# Minibinder variants against serine/arginine repetitive matrix protein 1

The target is serine/arginine repetitive matrix protein 1 from Streptomyces.

Target sequence: MATTDRFRDAVDNRDLAALEDLFTEDIHLYSPVKFTPFEGKQMVLGLFGVLFRTFEDFRYIGDLSGTAQTSGDGTSAPSTILLFRAKAGGKEIHGIDLLHFDDDGRIKEFTVMVRPQSAVHALGEAVLAGLVSAGLAPAPTGR

Starting binder: MMSKEEFDRRGKESWKKHFPGKEGSYDAIKNILLARFDQATTQEEAEEALEQADEIFKRAAEAGFFQ

Predicted structure:
């Protein structure tokens, strides 16, 4: 409850410092734009900076809470889904953010699912362009 | 220092190497690469921008972008 509200407020205000306080050091973000997750707080914060510059008319339109398997190891755990709408690259985006929390209530996993296919493609182009602009490579094995 | 045209050509070759069949998506990347070229003041800086872009494309392809 409190973390989800703080997260929503941080996104609404495009507040990267607030997000930094909400994420675990080893956060994994499972994105619709690439197969493997984005790993680590600094990489995920960089990605949010890109997303804040990419999304237009972003708004959360609902939330659900329950139990769902984690995207990484499939552990069943308390979870929150935030539903959203946005635009990117001239395409309407309809999506969800699935959040899993650690014992301190910080976000340890963040899984994004988006429809339709053309919106996923436009988002992938915009995200990759943003990563290039920021000089951010997805983490290599054995960094 | 290399020309903007040569920089764009090498960027496109790098993109095509890592994302064959996705040449249309290079247009989204091209403007960002050219902005980095505009900031370069030496051949070395231009080469570094291309090498950094190639590393990003490589890691993105390995991580499954567009798959």
């Amino acid at each position: 409850m409190a973390t989800t509200d703080r997260f929503r407020d941080a996104v609404d205000n495009r507040d990267l410092a607030a997000l930094e306080d909400l994420f675990t050091e080893d956060i994994h973000l499972y994105s619709p734009v690439k197969f493997t997750p984005f790993e680590g707080k600094q990489m995920v914060l960089g990605l949010f900076g890109v997303l804040f510059r990419t999304f237009e008319d972003f708004r959360y339109i609902g939330d659900l809470s329950g139990t769902a398997q984690t995207s990484g190891d499939g552990t069943s755990a308390p979870s929150t889904i935030l539903l959203f709408r946005a635009k990117a690259g001239g395409k309407e985006i309809h999506g969800i953010d699935l959040l899993h929390f650690d014992d301190d209530g910080r976000i340890k996993e963040f899984t994004v699912m988006v429809r339709p296919q053309s919106a996923v493609h436009a988002l992938g182009e915009a995200v990759l362009a943003g990563l290039v602009s920021a000089g951010l490579a997805p983490a290599p094995t054995g960094r | 220092m290399m020309s903007k045209e040569e920089f764009d050509r090498r960027g496109k070759e790098s993109w095509k190497k890592h994302f064959p069949g996705k040449e249309g998506s290079y247009d989204a990347i091209k403007n960002i690469l050219l902005a980095r070229f505009d900031q370069a003041t030496t051949q070395e800086e231009a080469e570094e921008a291309l090498e950094q872009a190639d590393e990003i494309f490589k890691r993105a392809a390995e991580a499954g972008f567009f798959q």

All structures and binding outcomes described here are computed predictions, not measurements.

## Around the binder's C-terminal loop and the start of helix 2

Step 1. With A63S, predicted binding to the target drops. In the starting design, Ala63 on helix 3 rests against target Lys34 and makes a backbone-to-backbone hydrogen bond with target Phe35. The serine variant has no reliable placement, so one can only infer that a hydroxyl suits this close contact less well than a plain methyl group. The starting design remains the running best.

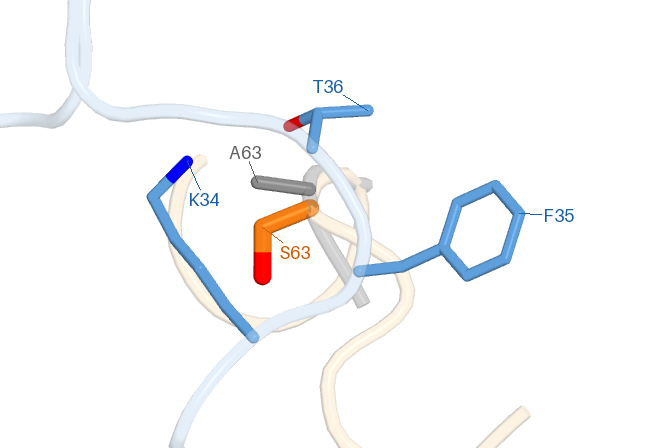
A63S overlaid on the earlier pose near target Lys34 and Phe35, with the old side chain in gray, the new one in orange and target residues in blue. Throughout, dashed lines are the polar contacts of just the one model drawn; the description keeps to bonds found in a majority of the models.

Step 2. The binder is changed by S25Y, and what follows is weaker predicted binding. Ser25, on helix 2, hydrogen-bonds to target His121 and Glu125. Tyrosine also has a hydroxyl, but probably holds it too far out to make the same bonds. Where this variant sits on the target is uncertain.

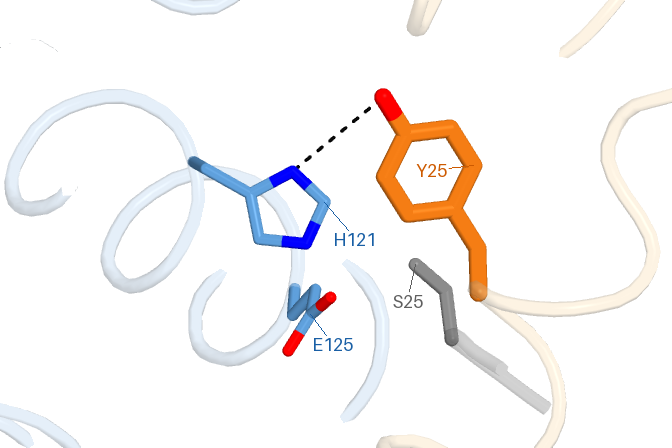
S25Y beside target His121 and Glu125.

Step 3. Consider G64W, which tends to worsen modelled binding. Gly64, in the binder's C-terminal loop, only grazes target Val33, Lys34 and Phe35, and with tryptophan no clear binding mode emerges. Glycine can adopt backbone angles that strain other residues, so it may matter mainly for the shape of the loop.

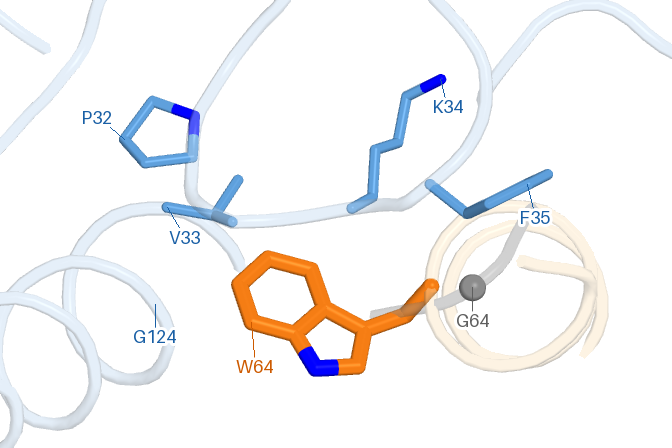
G64W overlaid on the earlier pose, with target Val33, Lys34, Phe35 and Gly124.

Step 4. Predicted binding after G64V: reduced. Valine is much smaller than tryptophan, yet replacing the lightly touching glycine again leaves the binder without a dependable pose. Both results fit a turn that needs glycine's flexibility or has no room for a side chain.

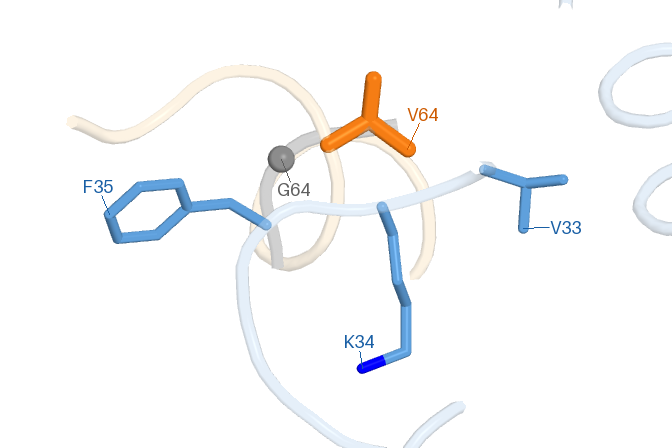
G64V overlaid on the earlier pose, next to target Val33, Lys34 and Phe35.

Step 5. Given F65E, computed binding falls. The binder's loop residue Phe65 lies in a largely hydrophobic pocket formed by target Val33, Lys34, Phe38, Val127 and Leu128. The glutamate variant cannot be placed with confidence. Losing the ring and burying a charge probably cost more than any pairing with Lys34 could repay.

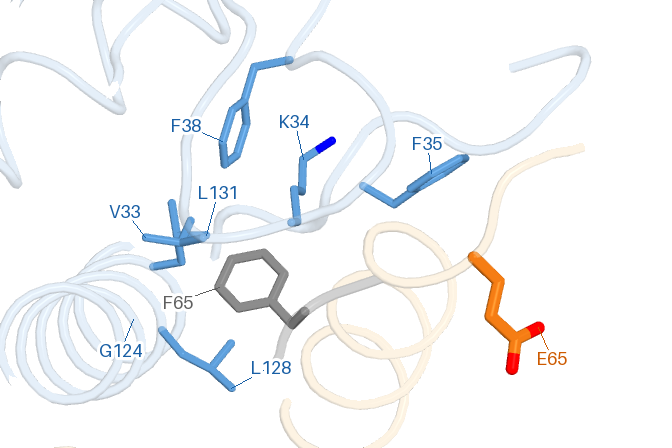
F65E overlaid on the earlier pose, among target Val33, Lys34, Phe38 and Leu128.

Step 6. The binder takes A63R, and the predicted result is impaired binding. The close approach of Ala63 to target Lys34 and Phe35 gives way to an ill-defined complex. Arginine may be too long here, and would bring a positive charge near the lysine. Together with the serine result, this suggests a preference for a small, nonpolar residue.

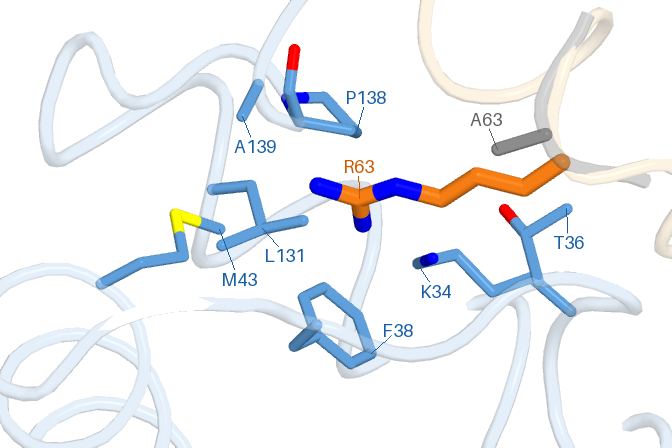
A63R overlaid on the earlier pose, with target Lys34, Phe38, Leu131 and Pro138.

Step 7. Take I29W, which is expected to weaken binding. Ile29 on helix 2 lies against Leu128 and Ala129 of the target helix. The tryptophan variant finds no convincing pose, plausibly because an indole is too bulky to fit between the helices. The running best is still the starting design.

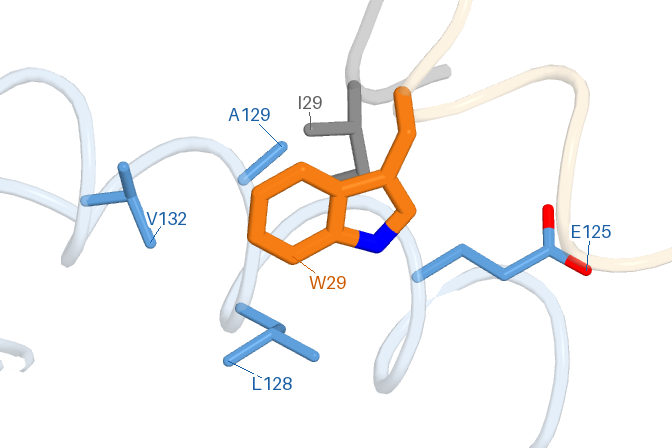
I29W facing target Glu125, Leu128, Ala129 and Val132.

## The contacts around target Leu128

Step 8. Modelled binding after F65W: improved. Trp65 keeps the phenylalanine's contacts with target Val33, Lys34, Phe38, Val127 and Leu128, and also reaches Gly124 and Leu131. It gains a hydrogen bond to the Gly124 backbone as well. The larger ring probably fills the pocket better, and its NH offers a donor that phenylalanine's ring lacks. F65W is carried forward in the running best.

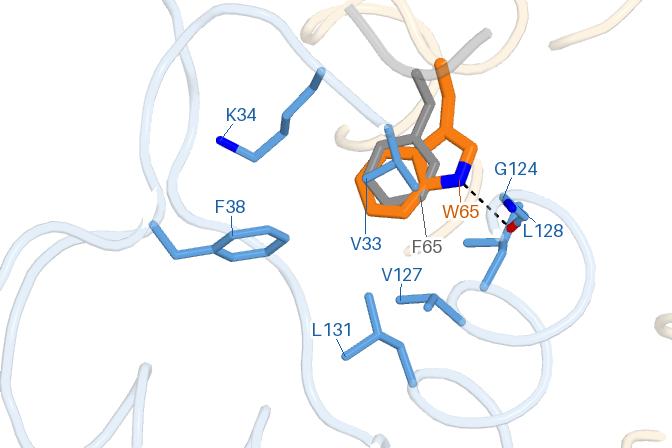
F65W among target Val33, Lys34, Phe38, Gly124, Val127, Leu128 and Leu131.

Step 9. With I29L, predicted binding stays about level. Leucine touches target Leu128 and Ala129 just as isoleucine does, although binder Phe66 loses its contact with Leu128. The position seems to accept a different branching pattern when size and hydrophobicity are preserved. The running best keeps Ile29.

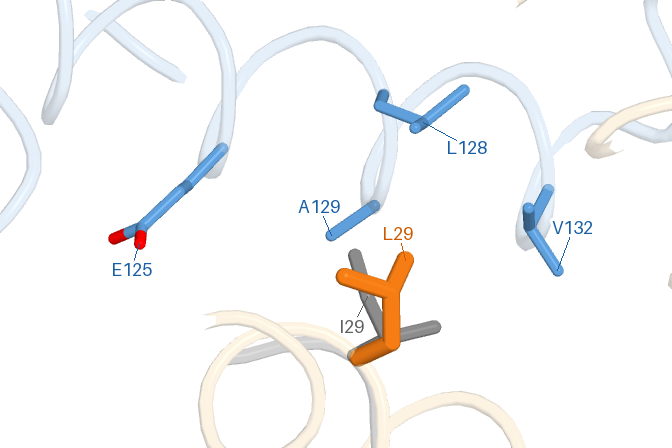
I29L against target Leu128 and Ala129.

Step 10. The binder is changed by F66P, and a large loss of predicted binding follows. Phe66, in the C-terminal loop, covers target His121, Gly124, Glu125 and Leu128. The proline variant has no trustworthy pose. Proline cannot span that surface, and its constrained backbone may also disturb neighbouring Trp65.

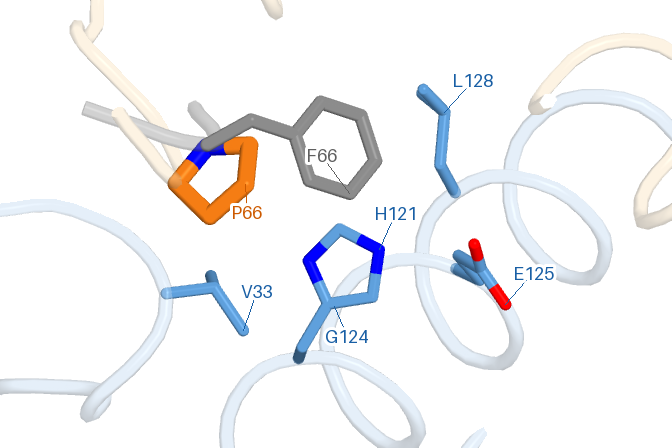
F66P overlaid on the earlier pose, with target His121, Gly124, Glu125 and Leu128.

## Along the target helix, from His121 to Ser133

Step 11. Consider R36K, which greatly improves modelled binding. Arg36 on helix 2 hydrogen-bonds to the backbone of target Val132. Lys36 bonds to the backbones of both Val132 and Ser133 and lies against both residues. Elsewhere, binder Phe57 gains contact with Val132, while binder Arg59 bonds to the backbone of target Ala139 and touches Thr141.

The charge is unchanged, so geometry is the likely cause: the shorter lysine may fit better against the exposed carbonyls at the end of the target helix. The running best becomes R36K/F65W.

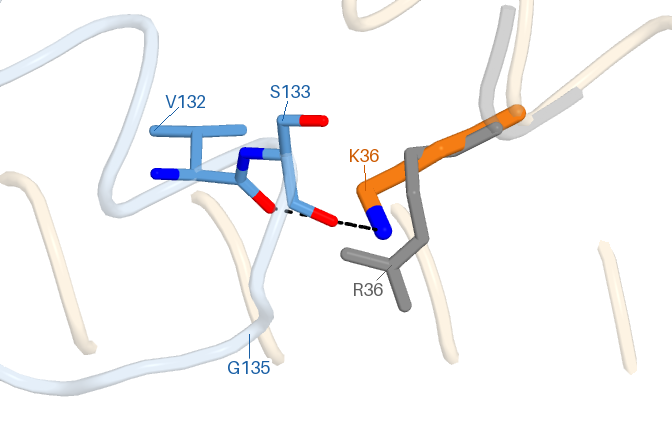
R36K near target Val132, Ser133 and Gly135.

Step 12. Computed binding after F66M: sharply reduced. Met66 retains the contacts with target Gly124 and Glu125 but gives up His121 and Leu128. Binder Ser25 also loses its hydrogen bond to His121, and binder Trp65 its packing against Gly124. With the proline result, this suggests that a broad, flat ring is needed, both to cover the helix and to steady nearby contacts.

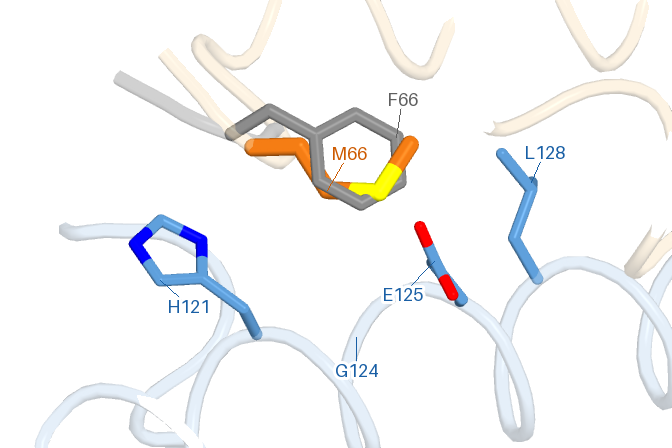
F66M beside target His121, Gly124, Glu125 and Leu128.

Step 13. Given L33F, predicted binding drops steeply. Leu33 on helix 2 only brushes target Val132, and phenylalanine there makes no consistent contact with the target. Binder Ile32, Lys36 and Phe57 all lose their packing against Val132. The ring probably crowds these neighbours, which would explain how a residue with so little direct contact can matter so much.

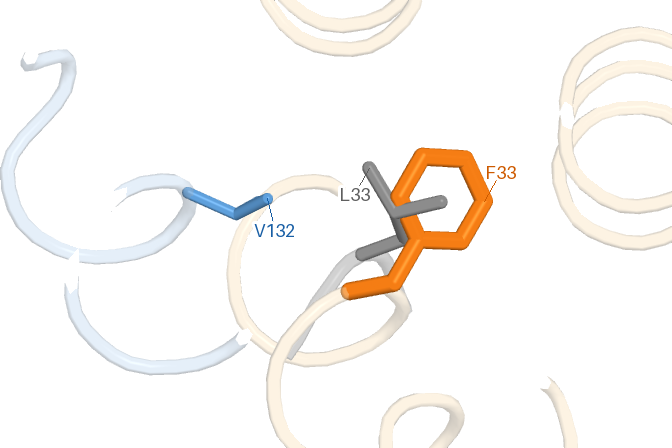
L33F next to target Val132.

Step 14. The binder takes I32A, and the predicted result is enhanced binding. Ile32 on helix 2 touches target Val132 and Ser133, whereas Ala32 touches Ala129 and Val132. Binder Ile56 gains target Leu131, but binder Phe57 and Arg59 lose Val132 and Thr141, respectively. This mixed exchange does not explain the gain by itself, though a smaller side chain may let the helices settle together more easily. The running best is now I32A/R36K/F65W.

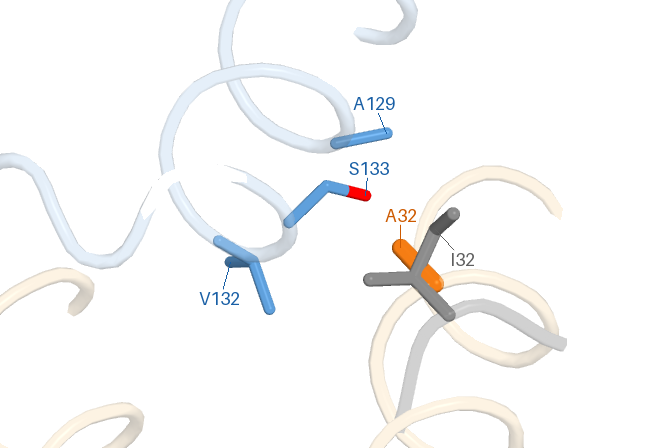
I32A facing target Ala129, Val132 and Ser133.

## The pocket beside the end of helix 3

Step 15. Take the reversion W65F, which tends to worsen computed binding. Phenylalanine keeps target Val33, Lys34, Val127 and Leu128, but loses Phe38, Gly124, Leu131 and Pro138, along with the hydrogen bond to Gly124. Tryptophan's advantage therefore holds after the changes to helix 2, and Trp65 stays.

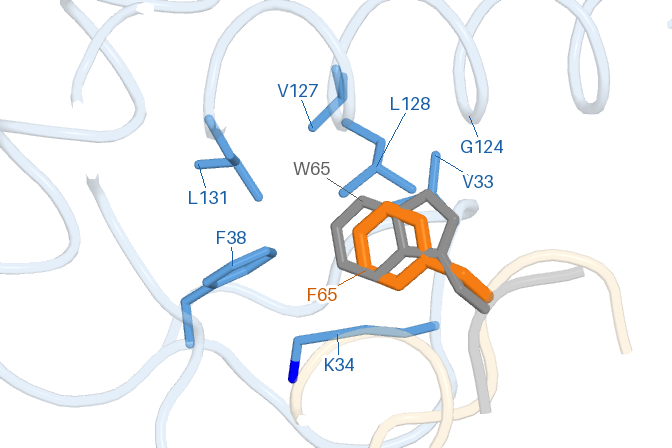
W65F among target Val33, Lys34, Phe38, Gly124, Leu128 and Leu131.

Step 16. Expected binding after A60G: reduced. Ala60 on helix 3 touches target Leu128, while glycine has no lasting contact. Binder Trp65 also loses target Pro138, although binder Phe57 regains target Val132. Removing the methyl group likely leaves a small gap, and glycine may loosen the helix leading into the loop.

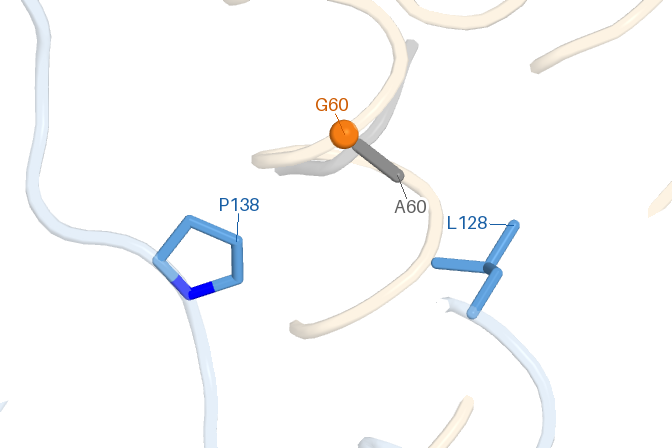
A60G with target Leu128 and Pro138.

## The polar edge along helix 2

Step 17. With A32N, modelled binding holds roughly steady. Asn32 keeps alanine's contact with target Ala129, loses Val132, and hydrogen-bonds to Ser133 and the backbone of Ala129. The new bonds may only just offset the lost packing and the cost of taking an amide out of water. The running best keeps Ala32.

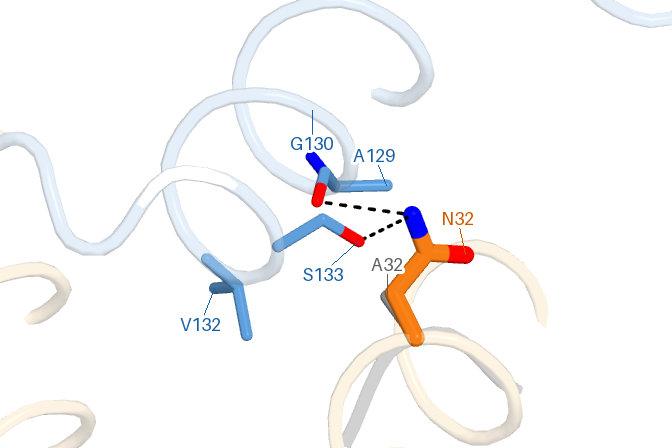
A32N near target Ala129, Val132 and Ser133.

Step 18. The binder is changed by S25L, and what follows is poorer predicted binding. Leucine touches target His121, but cannot replace serine's hydrogen bonds to His121 and Glu125. Farther away, binder Arg59 loses target Ala137, and binder Trp65 loses target Pro138. As with tyrosine, a larger side chain seems ill suited to a site where a short polar one can bond to two partners.

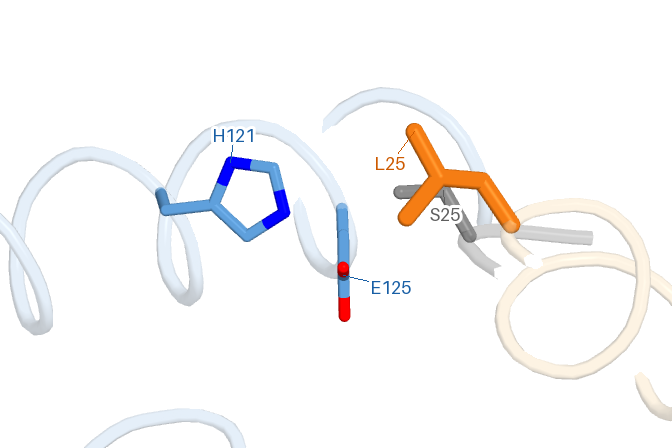
S25L beside target His121 and Glu125.

## The whole interface

The best design overall is I32A/R36K/F65W, which is predicted to bind far better than the starting binder and has a confidently modelled interface.

Final sequence: MMSKEEFDRRGKESWKKHFPGKEGSYDAIKNALLAKFDQATTQEEAEEALEQADEIFKRAAEAGWFQ

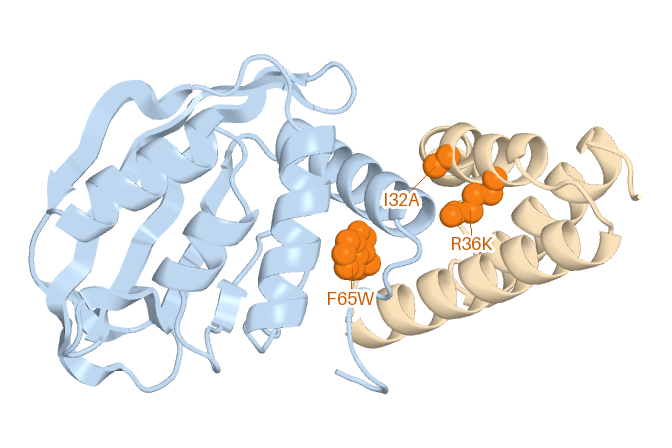
The final complex, with the target in pale blue, the binder in pale orange and the side chains of I32A/R36K/F65W as orange spheres.

The predictions favor a binder that covers the target helix from His121 to Ser133 and brings two aromatic rings to it from the C-terminal loop. Tryptophan is preferred at binder position 65, where it bridges that helix and target Val33, Lys34 and Phe38, and bonds to the Gly124 backbone. Phenylalanine is preferred at 66. Leading into these rings, the binder's small residues Ala60, Ala63 and Gly64 fare better than every replacement tried.

On helix 2, the predictions favor serine at 25 for hydrogen bonds to target His121 and Glu125, and lysine over arginine at 36 for the carbonyls at the end of the target helix. Between them, modest size suits the surface around target Leu128 and Val132: isoleucine or leucine at 29, alanine or asparagine at 32, and leucine at 33.

The predictions argue against aromatic bulk at binder positions 25, 29 and 33, leucine at 25, glycine at 60, polar or charged residues at 63, a side chain at 64 and a negative charge at 65. The largest predicted losses come from removing the ring at 66 or adding one at 33.